The target is a DUF222 domain-containing protein from Mycobacterium, or possibly one domain of it: MDGPAAGTDRREAEHFLLLLAQICKRTNLQIVSYQRAVDAAVAAGRHQQACELRELMGMTRQDREILADLIDRLQVSADVSVAEERDPAGCHEGSRVRLRP

The starting design is a minibinder of 82 residues: SIKFISDEEFQKIKDSESLEELLEKADNGEIVLTASQQEQMADGLVEMIRKDPRKARELLDKIAQSGKFEVGQRVIIKALQQ

Structure prediction before any mutation:
């Protein structure tokens, strides 16, 4: 809110994007960790724990999808802002990360 | 081993401690929250955002900077969808 200049809004949007990307990357690690915990719980015969862990893993997968969609939408917005502000060489972020790999 | 807490224990902690302390305990591995408990925390965080957006933003930043806030990530995402 402070600094209504476009640069301030863009900087906050970039910070938010970095925050979301960091969280999104963490969800991938969480899914791996939950899968390992499910496997360990099953091997130990702790099927109630495995069930709850599978629920958490499913939620984390949903989180990842939501985050990826939000990041995509915000990346498009940020690319438009960067292009309007300066040049198409918006390689500041390295790969321009609007790709769909 | 996995240390899920009961809904009774979760509610006691939630009533007696701040959301920040609850998230710290989950991050430290002192407790593990079920999916239902995480949803309840997300509801609480959404209300905190409505009452004090600056404080909620500070909490979200702490959660995002932590490498261990698995539970807090669900709470953040749910609040952001509001």
């Amino acid at each position: 809110m402070d600094g209504p200049a476009a640069g301030t809004d863009r900087r906050e949007a970039e910070h938010f994007l970095l925050l979301l990307a960091q969280i999104c990357k963490r969800t991938n690690l969480q899914i791996v960790s939950y899968q390992r915990a499910v496997d360990a719980a099953v091997a130990a015969g702790r099927h109630q724990q495995a069930c709850e862990l599978r629920e958490l893993m499913g939620m984390t997968r949903q989180d990842r999808e939501i985050l990826a969609d939000l990041i995509d939408r915000l990346q498009v917005s940020a690319d438009v802002s960067v292009a309007e502000e300066r040049d198409p060489a918006g390689c500041h972020e390295g790969s321009r990360v609007r790709l769909r790999p | 081993s996995i240390k899920f807490i009961s809904d009774e224990e979760f509610q006691k902690i939630k009533d007696s401690e701040s959301l920040e302390e609850l998230l710290e305990k989950a991050d430290n591995g002192e407790i593990v929250l079920t999916a239902s408990q995480q949803e309840q925390m997300a509801d609480g965080l959404v209300e905190m955002i409505r009452k004090d957006p600056r404080k909620a933003r500070e909490l979200l930043d702490k959660i995002a900077q932590s490498g261990k806030f698995e539970v807090g990530q669900r709470v953040i995402i749910k609040a952001l969808q509001q």

The site lies on the target's helices, where nonpolar residues such as F16, L19, I23, L53, L56, M59 and L70 are interspersed with polar ones, including R26, Q30, Y34, E52 and D63. All structures and effects reported here are computed, not measured. Each round alters the best design so far, called the baseline. The first baseline is the starting design, which cannot be placed on the target with confidence.

Round 1 makes the change K3N in a binder loop whose contacts are as yet undefined. The result is a predicted gain, and the variant becomes the baseline. Binder N3 has no lasting contact with the target, so the contacts do not explain the benefit.

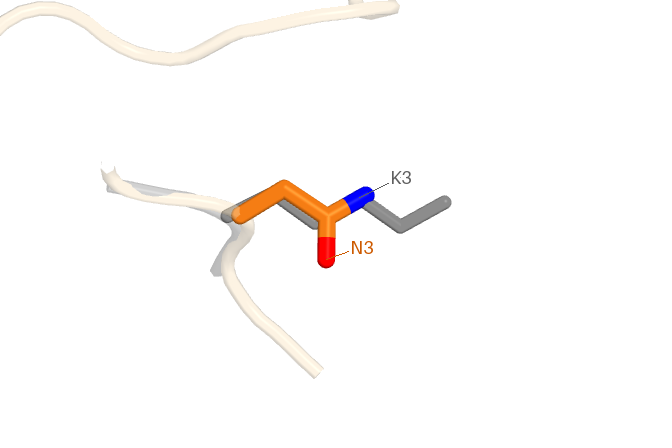
Binder change K3N, with the old side chain gray and the new one orange; target residues, blue in the close-ups, are too distant to appear. Throughout, dashed lines are the polar contacts of just the one model drawn; some don't hold up in repeat predictions, and the text doesn't count them.

Round 2 combines R57K and K68P. Binder R57, in helix 4, hydrogen-bonds to target H15, while the loop residue K68 grazes target R26. The pair is predicted to be damaging and is dropped. The binder's placement becomes uncertain, perhaps because lysine cannot reproduce the arginine's hydrogen bond, although neither change is tested alone.

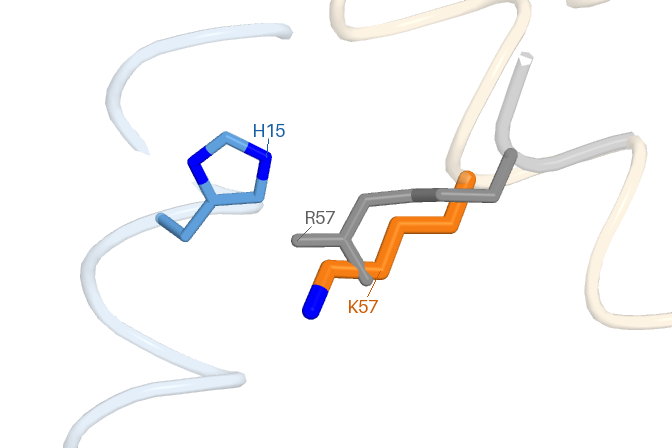
Binder change R57K beside target H15, with the variant laid onto the baseline's pose.

Round 3 introduces S1Y at the binder's N-terminus, Q38F in helix 3 and I76A in helix 5. The original contacts are all faint: S1 with target R46, Q38 with target Y34 and L56, and I76 with target L20 and I23. A large predicted loss follows, and the baseline stands. The variant has no reliable pose, and such light contacts say little about which change is responsible.

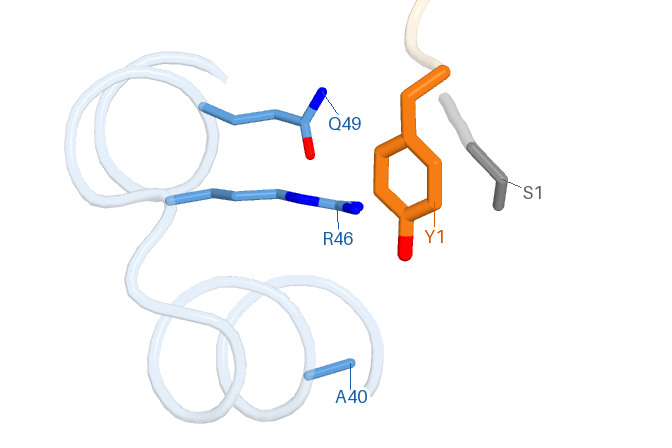
Binder change S1Y with target A40, R46 and Q49.

In round 4 the changes are Q38L, S66Q and Q81W. Binder Q38 brushes target Y34 and L56, S66 in helix 4 brushes target R26, and Q81 in helix 5 just reaches target I66. This set is predicted to be severely damaging and is discarded. No dependable complex emerges. A hydrophobic residue has again replaced binder Q38, which may need its polar amide.

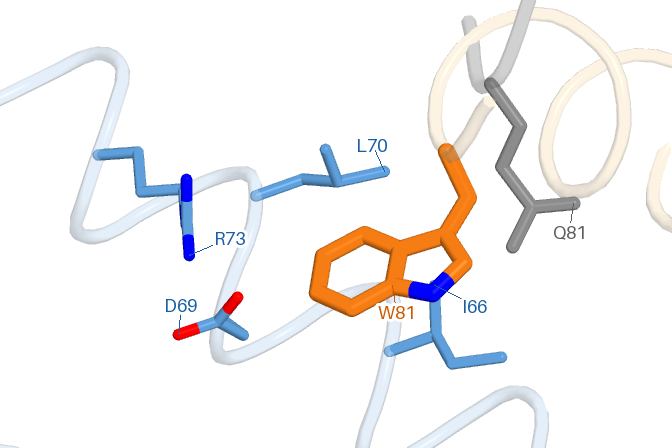
Binder change Q81W with target I66, D69, L70 and R73.

Round 5 tests Q38E, E39D and A64V. Alongside the light contacts of binder Q38, its neighbor E39 skims target M59, and A64 in helix 4 skims target L19, Q22 and R26. The predicted loss is again large, and nothing is kept. Three variants lacking binder Q38 have now lost a defined pose, which suggests that glutamine matters there, though each carries other changes too.

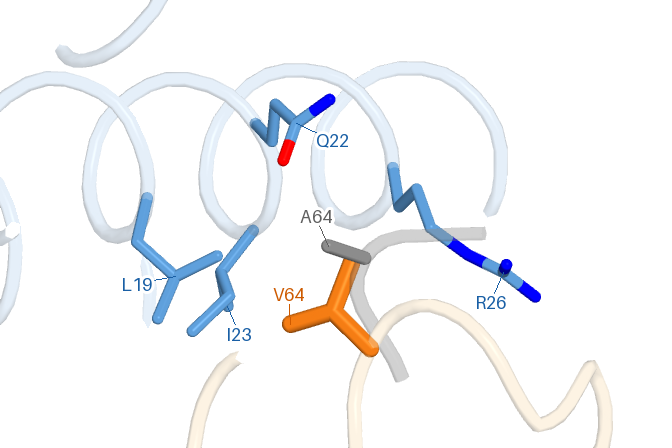
Binder change A64V with target L19, Q22, I23 and R26.

Round 6 brings together A64L, G67K and E70Y. Binder A64 and G67 both lie at the edge of contact with target R26, while the loop residue E70 rests against target Q30 and Y34 and hydrogen-bonds to the latter. A predicted loss leaves the baseline as it is. The binder has no settled position, possibly because the hydrogen bond is disturbed or because larger side chains crowd target R26.

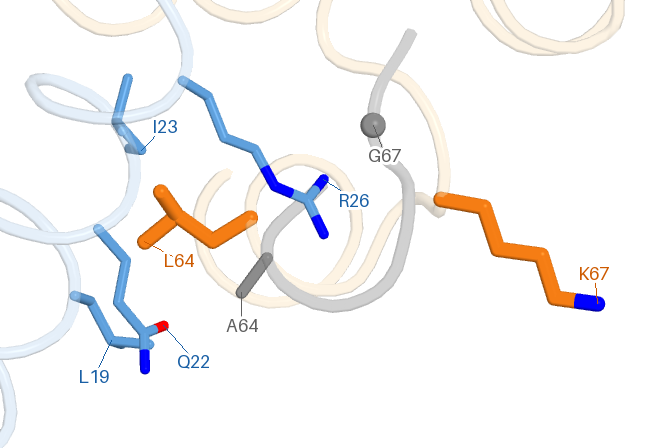
Binder changes A64L and G67K with target L19, Q22, I23 and R26.

Round 7 makes T34S, S66W and Q73N. Binder T34, in a loop, lies against target E52, S66 grazes target R26, and Q73 in helix 5 hydrogen-bonds to target Q30 and D63. The combination is predicted to be damaging and is set aside. With the pose uncertain the cause stays open, though tryptophan may be too bulky beside target R26.

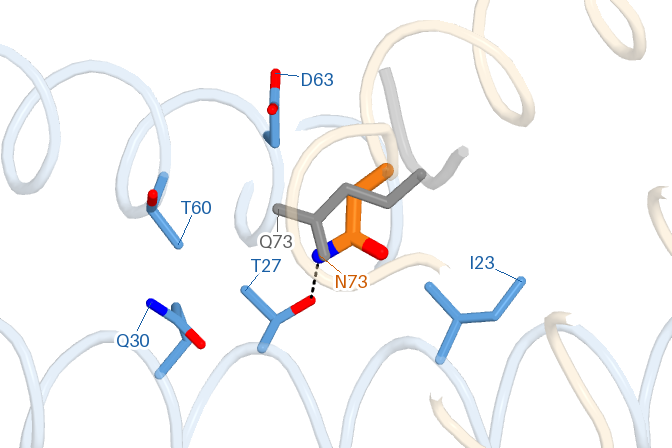
Binder change Q73N with target I23, T27, Q30, T60 and D63.

Round 8 applies E39N and M41L in binder helix 3 and L80A in helix 5. Binder E39 lightly touches target M59, M41 has no regular partner, and L80 packs against target F16, L20 and L70. Together they are predicted to be advantageous, and all three are carried forward. Binder N39 keeps the faint contact and L41 makes none, while A80 retains target F16 and L70 but gives up L20. A smaller nonpolar side chain may let helix 5 seat more comfortably, but its share of the gain is not isolated.

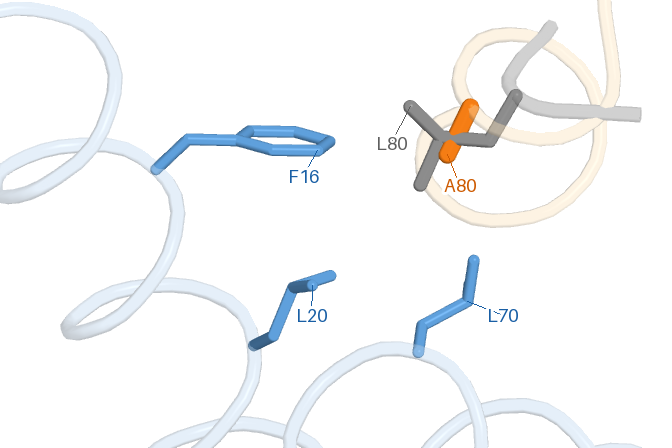
Binder change L80A with target F16, L20 and L70.

Round 9 consists of F69K alone, at a binder loop position in marginal contact with target R26. It yields a predicted gain and enters the baseline. Binder K69 has no persistent target contact, and the hydrogen bond from binder Q73 to target D63 disappears. The contacts therefore offer no explanation, though lysine may suit an exposed loop better than phenylalanine does.

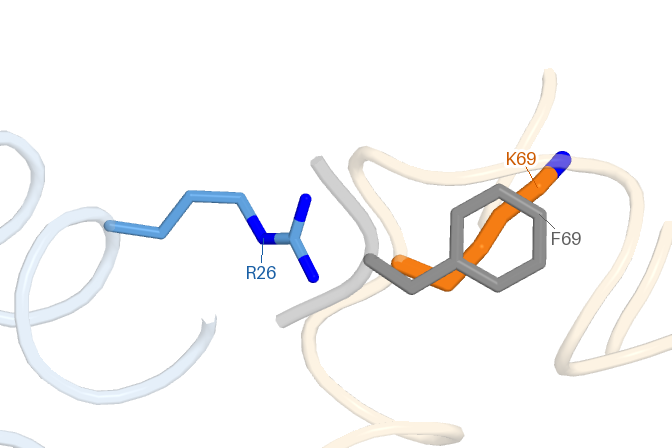
Binder change F69K near target R26.

Round 10 tries A35E, E70Q and R74I. Binder A35, in helix 3, makes a backbone hydrogen bond to target E52 and nestles against target E55, L56 and M59. Binder E70 hydrogen-bonds to target Y34, and R74 in helix 5 lies on target M59 and forms a salt bridge with target D63. The outcome is a large predicted loss, so the set is rejected. The binder can no longer be placed reliably. A glutamate replacing a snug alanine beside the acidic target E52 and E55 is a plausible cause, although the other changes may contribute.

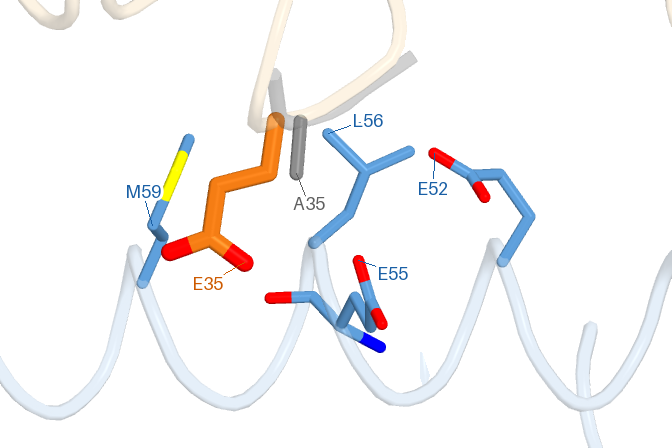
Binder change A35E with target E52, E55, L56 and M59, the variant overlaid on the baseline's pose.

Round 11 pairs I13L in binder helix 1 with Q40E in helix 3, where neither original residue consistently meets the target. The pair is predicted to be advantageous and is retained. The new residues make no steady contact either, so any effect is presumably indirect, perhaps through the binder's own fold.

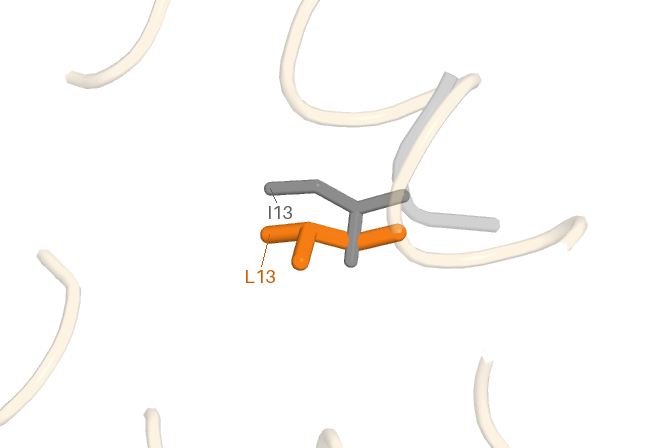
Binder change I13L, with no target residue near enough to draw.

Round 12 alters the binder's N-terminal loop with S1T and F4M. Binder S1 now rests on target R46, and F4 sits against target E52, L53 and L56. A large predicted loss keeps both out of the baseline. The pose becomes undefined, which suggests that flexible methionine cannot replace a flat aromatic ring on these leucines, though S1T cannot be excluded.

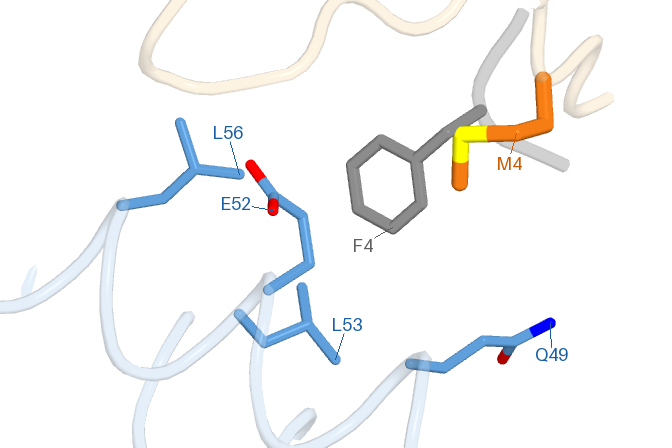
Binder change F4M with target Q49, E52, L53 and L56, the variant overlaid on the baseline's pose.

Round 13 makes the single change A80K, where the binder's alanine contacts target F16 and L70. It is predicted to be strongly damaging, and alanine stays. The lysine still touches both residues, while binder R74 gains a hydrogen bond to target T60 and binder Q73 loses one to target Q30. A long, charged side chain probably fits this hydrophobic patch poorly and may shift helix 5.

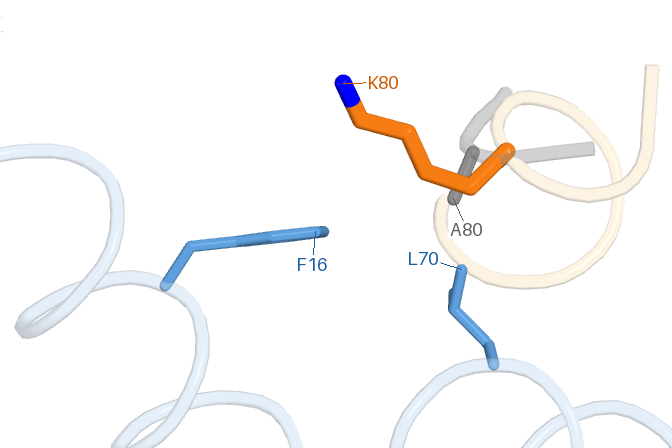
Binder change A80K with target F16 and L70.

Round 14 tests K68R and I77L. Binder K68 grazes target R26, and I77 in helix 5 packs against target D63, I66 and L67. There is a predicted loss, and neither change is adopted. Both new residues keep the same partners, but binder I76 loses target I23 and binder A80 loses target F16. Leucine's different branching may disturb the packing of its neighbors along the helix.

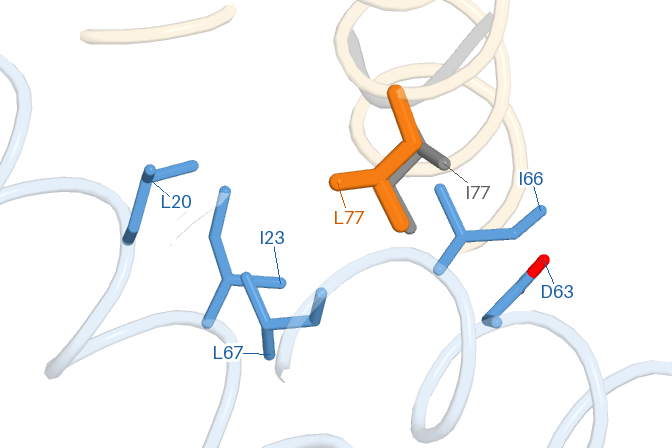
Binder change I77L with target L20, I23, D63, I66 and L67.

Round 15 combines A56G, K68P and A79V. Binder A56 in helix 4 and A79 in helix 5 lack stable target contacts, and K68 only brushes target R26. This brings a predicted gain, and all three join the baseline. Binder P68 packs against target I23 and makes a backbone hydrogen bond to target R26, although binder E70 loses its packing against target Y34. Proline is the likeliest contributor, since binder G56 and V79 stay off the interface. The same change was part of the loss in round 2, so either R57K was responsible there or proline's value depends on the surrounding sequence.

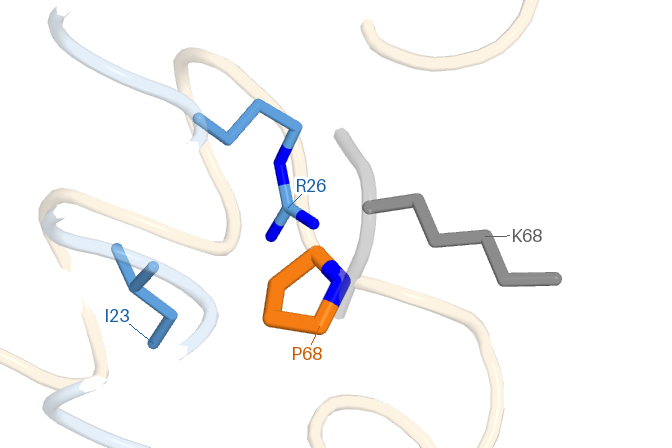
Binder change K68P with target I23 and R26.

Round 16 makes L13I, L59V and V71I in binder helices 1, 4 and 5, at positions without regular target contact. The set is predicted to be tolerated, with about the same outcome as the baseline, and is not kept. The new residues remain off the interface. Binder G67 gains a backbone hydrogen bond to target R26 and binder E70 regains its packing against target Y34, to no evident net benefit.

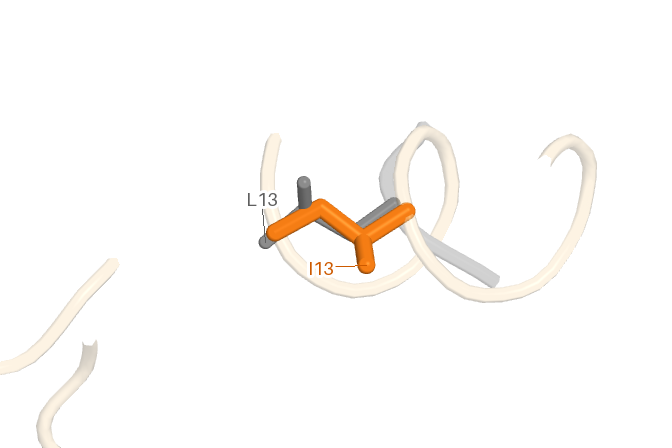
Binder change L13I, with no target residue within drawing range.

Round 17 introduces T34N, Q73T and Q81W. Binder T34 lies against target E52, Q73 touches target I23 and hydrogen-bonds to target Q30 and D63, and Q81 rests on target I66. The predicted effect is roughly neutral, so the baseline remains. Binder W81 spreads across target I66, D69, L70 and R73, and binder E70 gains packing against target Q30 and Y34. Meanwhile, binder T73 keeps only target I23, N34 makes only faint contacts, A35 loses its hydrogen bond to target E52, and I76 loses target I23. The added packing may offset these losses.

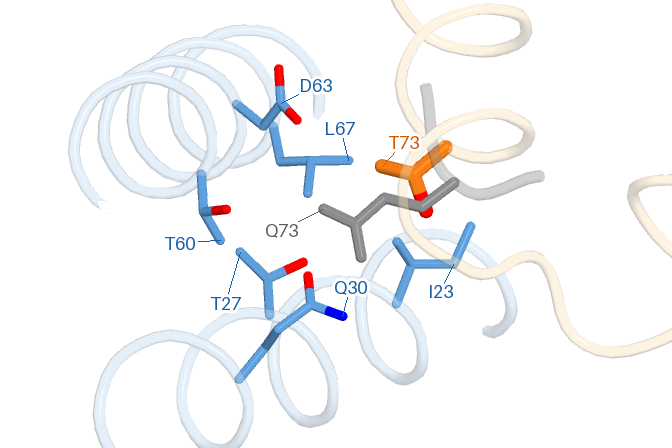
Binder change Q73T with target I23, T27, Q30, T60, D63 and L67.

Round 18 applies K12E, L23Y and R74S. Binder K12 and L23, in helices 1 and 2, have no steady target partners, whereas R74 lies on target M59 and forms the salt bridge with target D63. The set is predicted to be advantageous and becomes the baseline. None of the new residues holds a target contact. Binder Q38 now packs against target M59 and Q81 against target L70, while Q73 loses its hydrogen bond to target Q30 and I77 loses target I66. The salt bridge thus appears dispensable, and a small serine may leave room for binder Q38, though R74S is not tested alone.

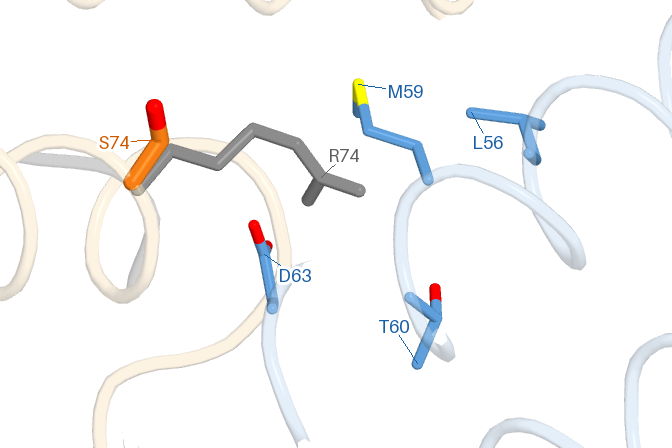
Binder change R74S with target L56, M59, T60 and D63.

The design from round 18 is the best overall, with a confidently modelled interface and a large predicted gain over the start. It carries K3N, K12E, I13L, L23Y, E39N, Q40E, M41L, A56G, K68P, F69K, R74S, A79V and L80A.

Its sequence is: SINFISDEEFQELKDSESLEELYEKADNGEIVLTASQQNELADGLVEMIRKDPRKGRELLDKIAQSGPKEVGQSVIIKVAQQ

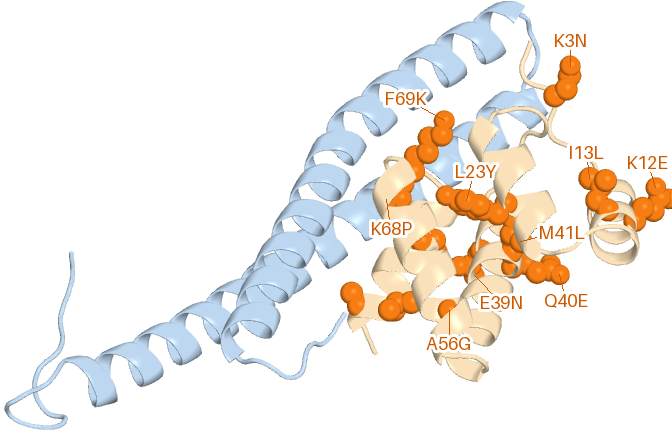
The final complex, with the target pale blue, the binder pale orange and the side chains that differ from the start as orange spheres.

Against this target, the predictions favor close-fitting nonpolar side chains on two hydrophobic patches. Target L53, L56 and M59 are covered by binder I2, an aromatic F4 and a small A35, with Q38 alongside. Target F16, L19, I23, L67 and L70 are covered by a compact binder A64 and P68, the branched I76 and I77, and a small, uncharged A80, with Q81 at the edge. Backbone hydrogen bonds join binder I2, A35 and P68 to target Q49, E52 and R26, respectively. Binder E70 and Q73 add hydrogen bonds to target Y34 and D63, and a salt bridge to the latter does not seem necessary.

The clearest thing to avoid is lysine at binder position 80, the only damaging change tested alone. With less certainty, the predictions disfavor glutamate at binder position 35, leucine at 77, added bulk at 64 and 66, and replacement of binder F4 or Q38. Positions without steady target contacts also deserve attention, since binder K3N and F69K each give a predicted gain on their own.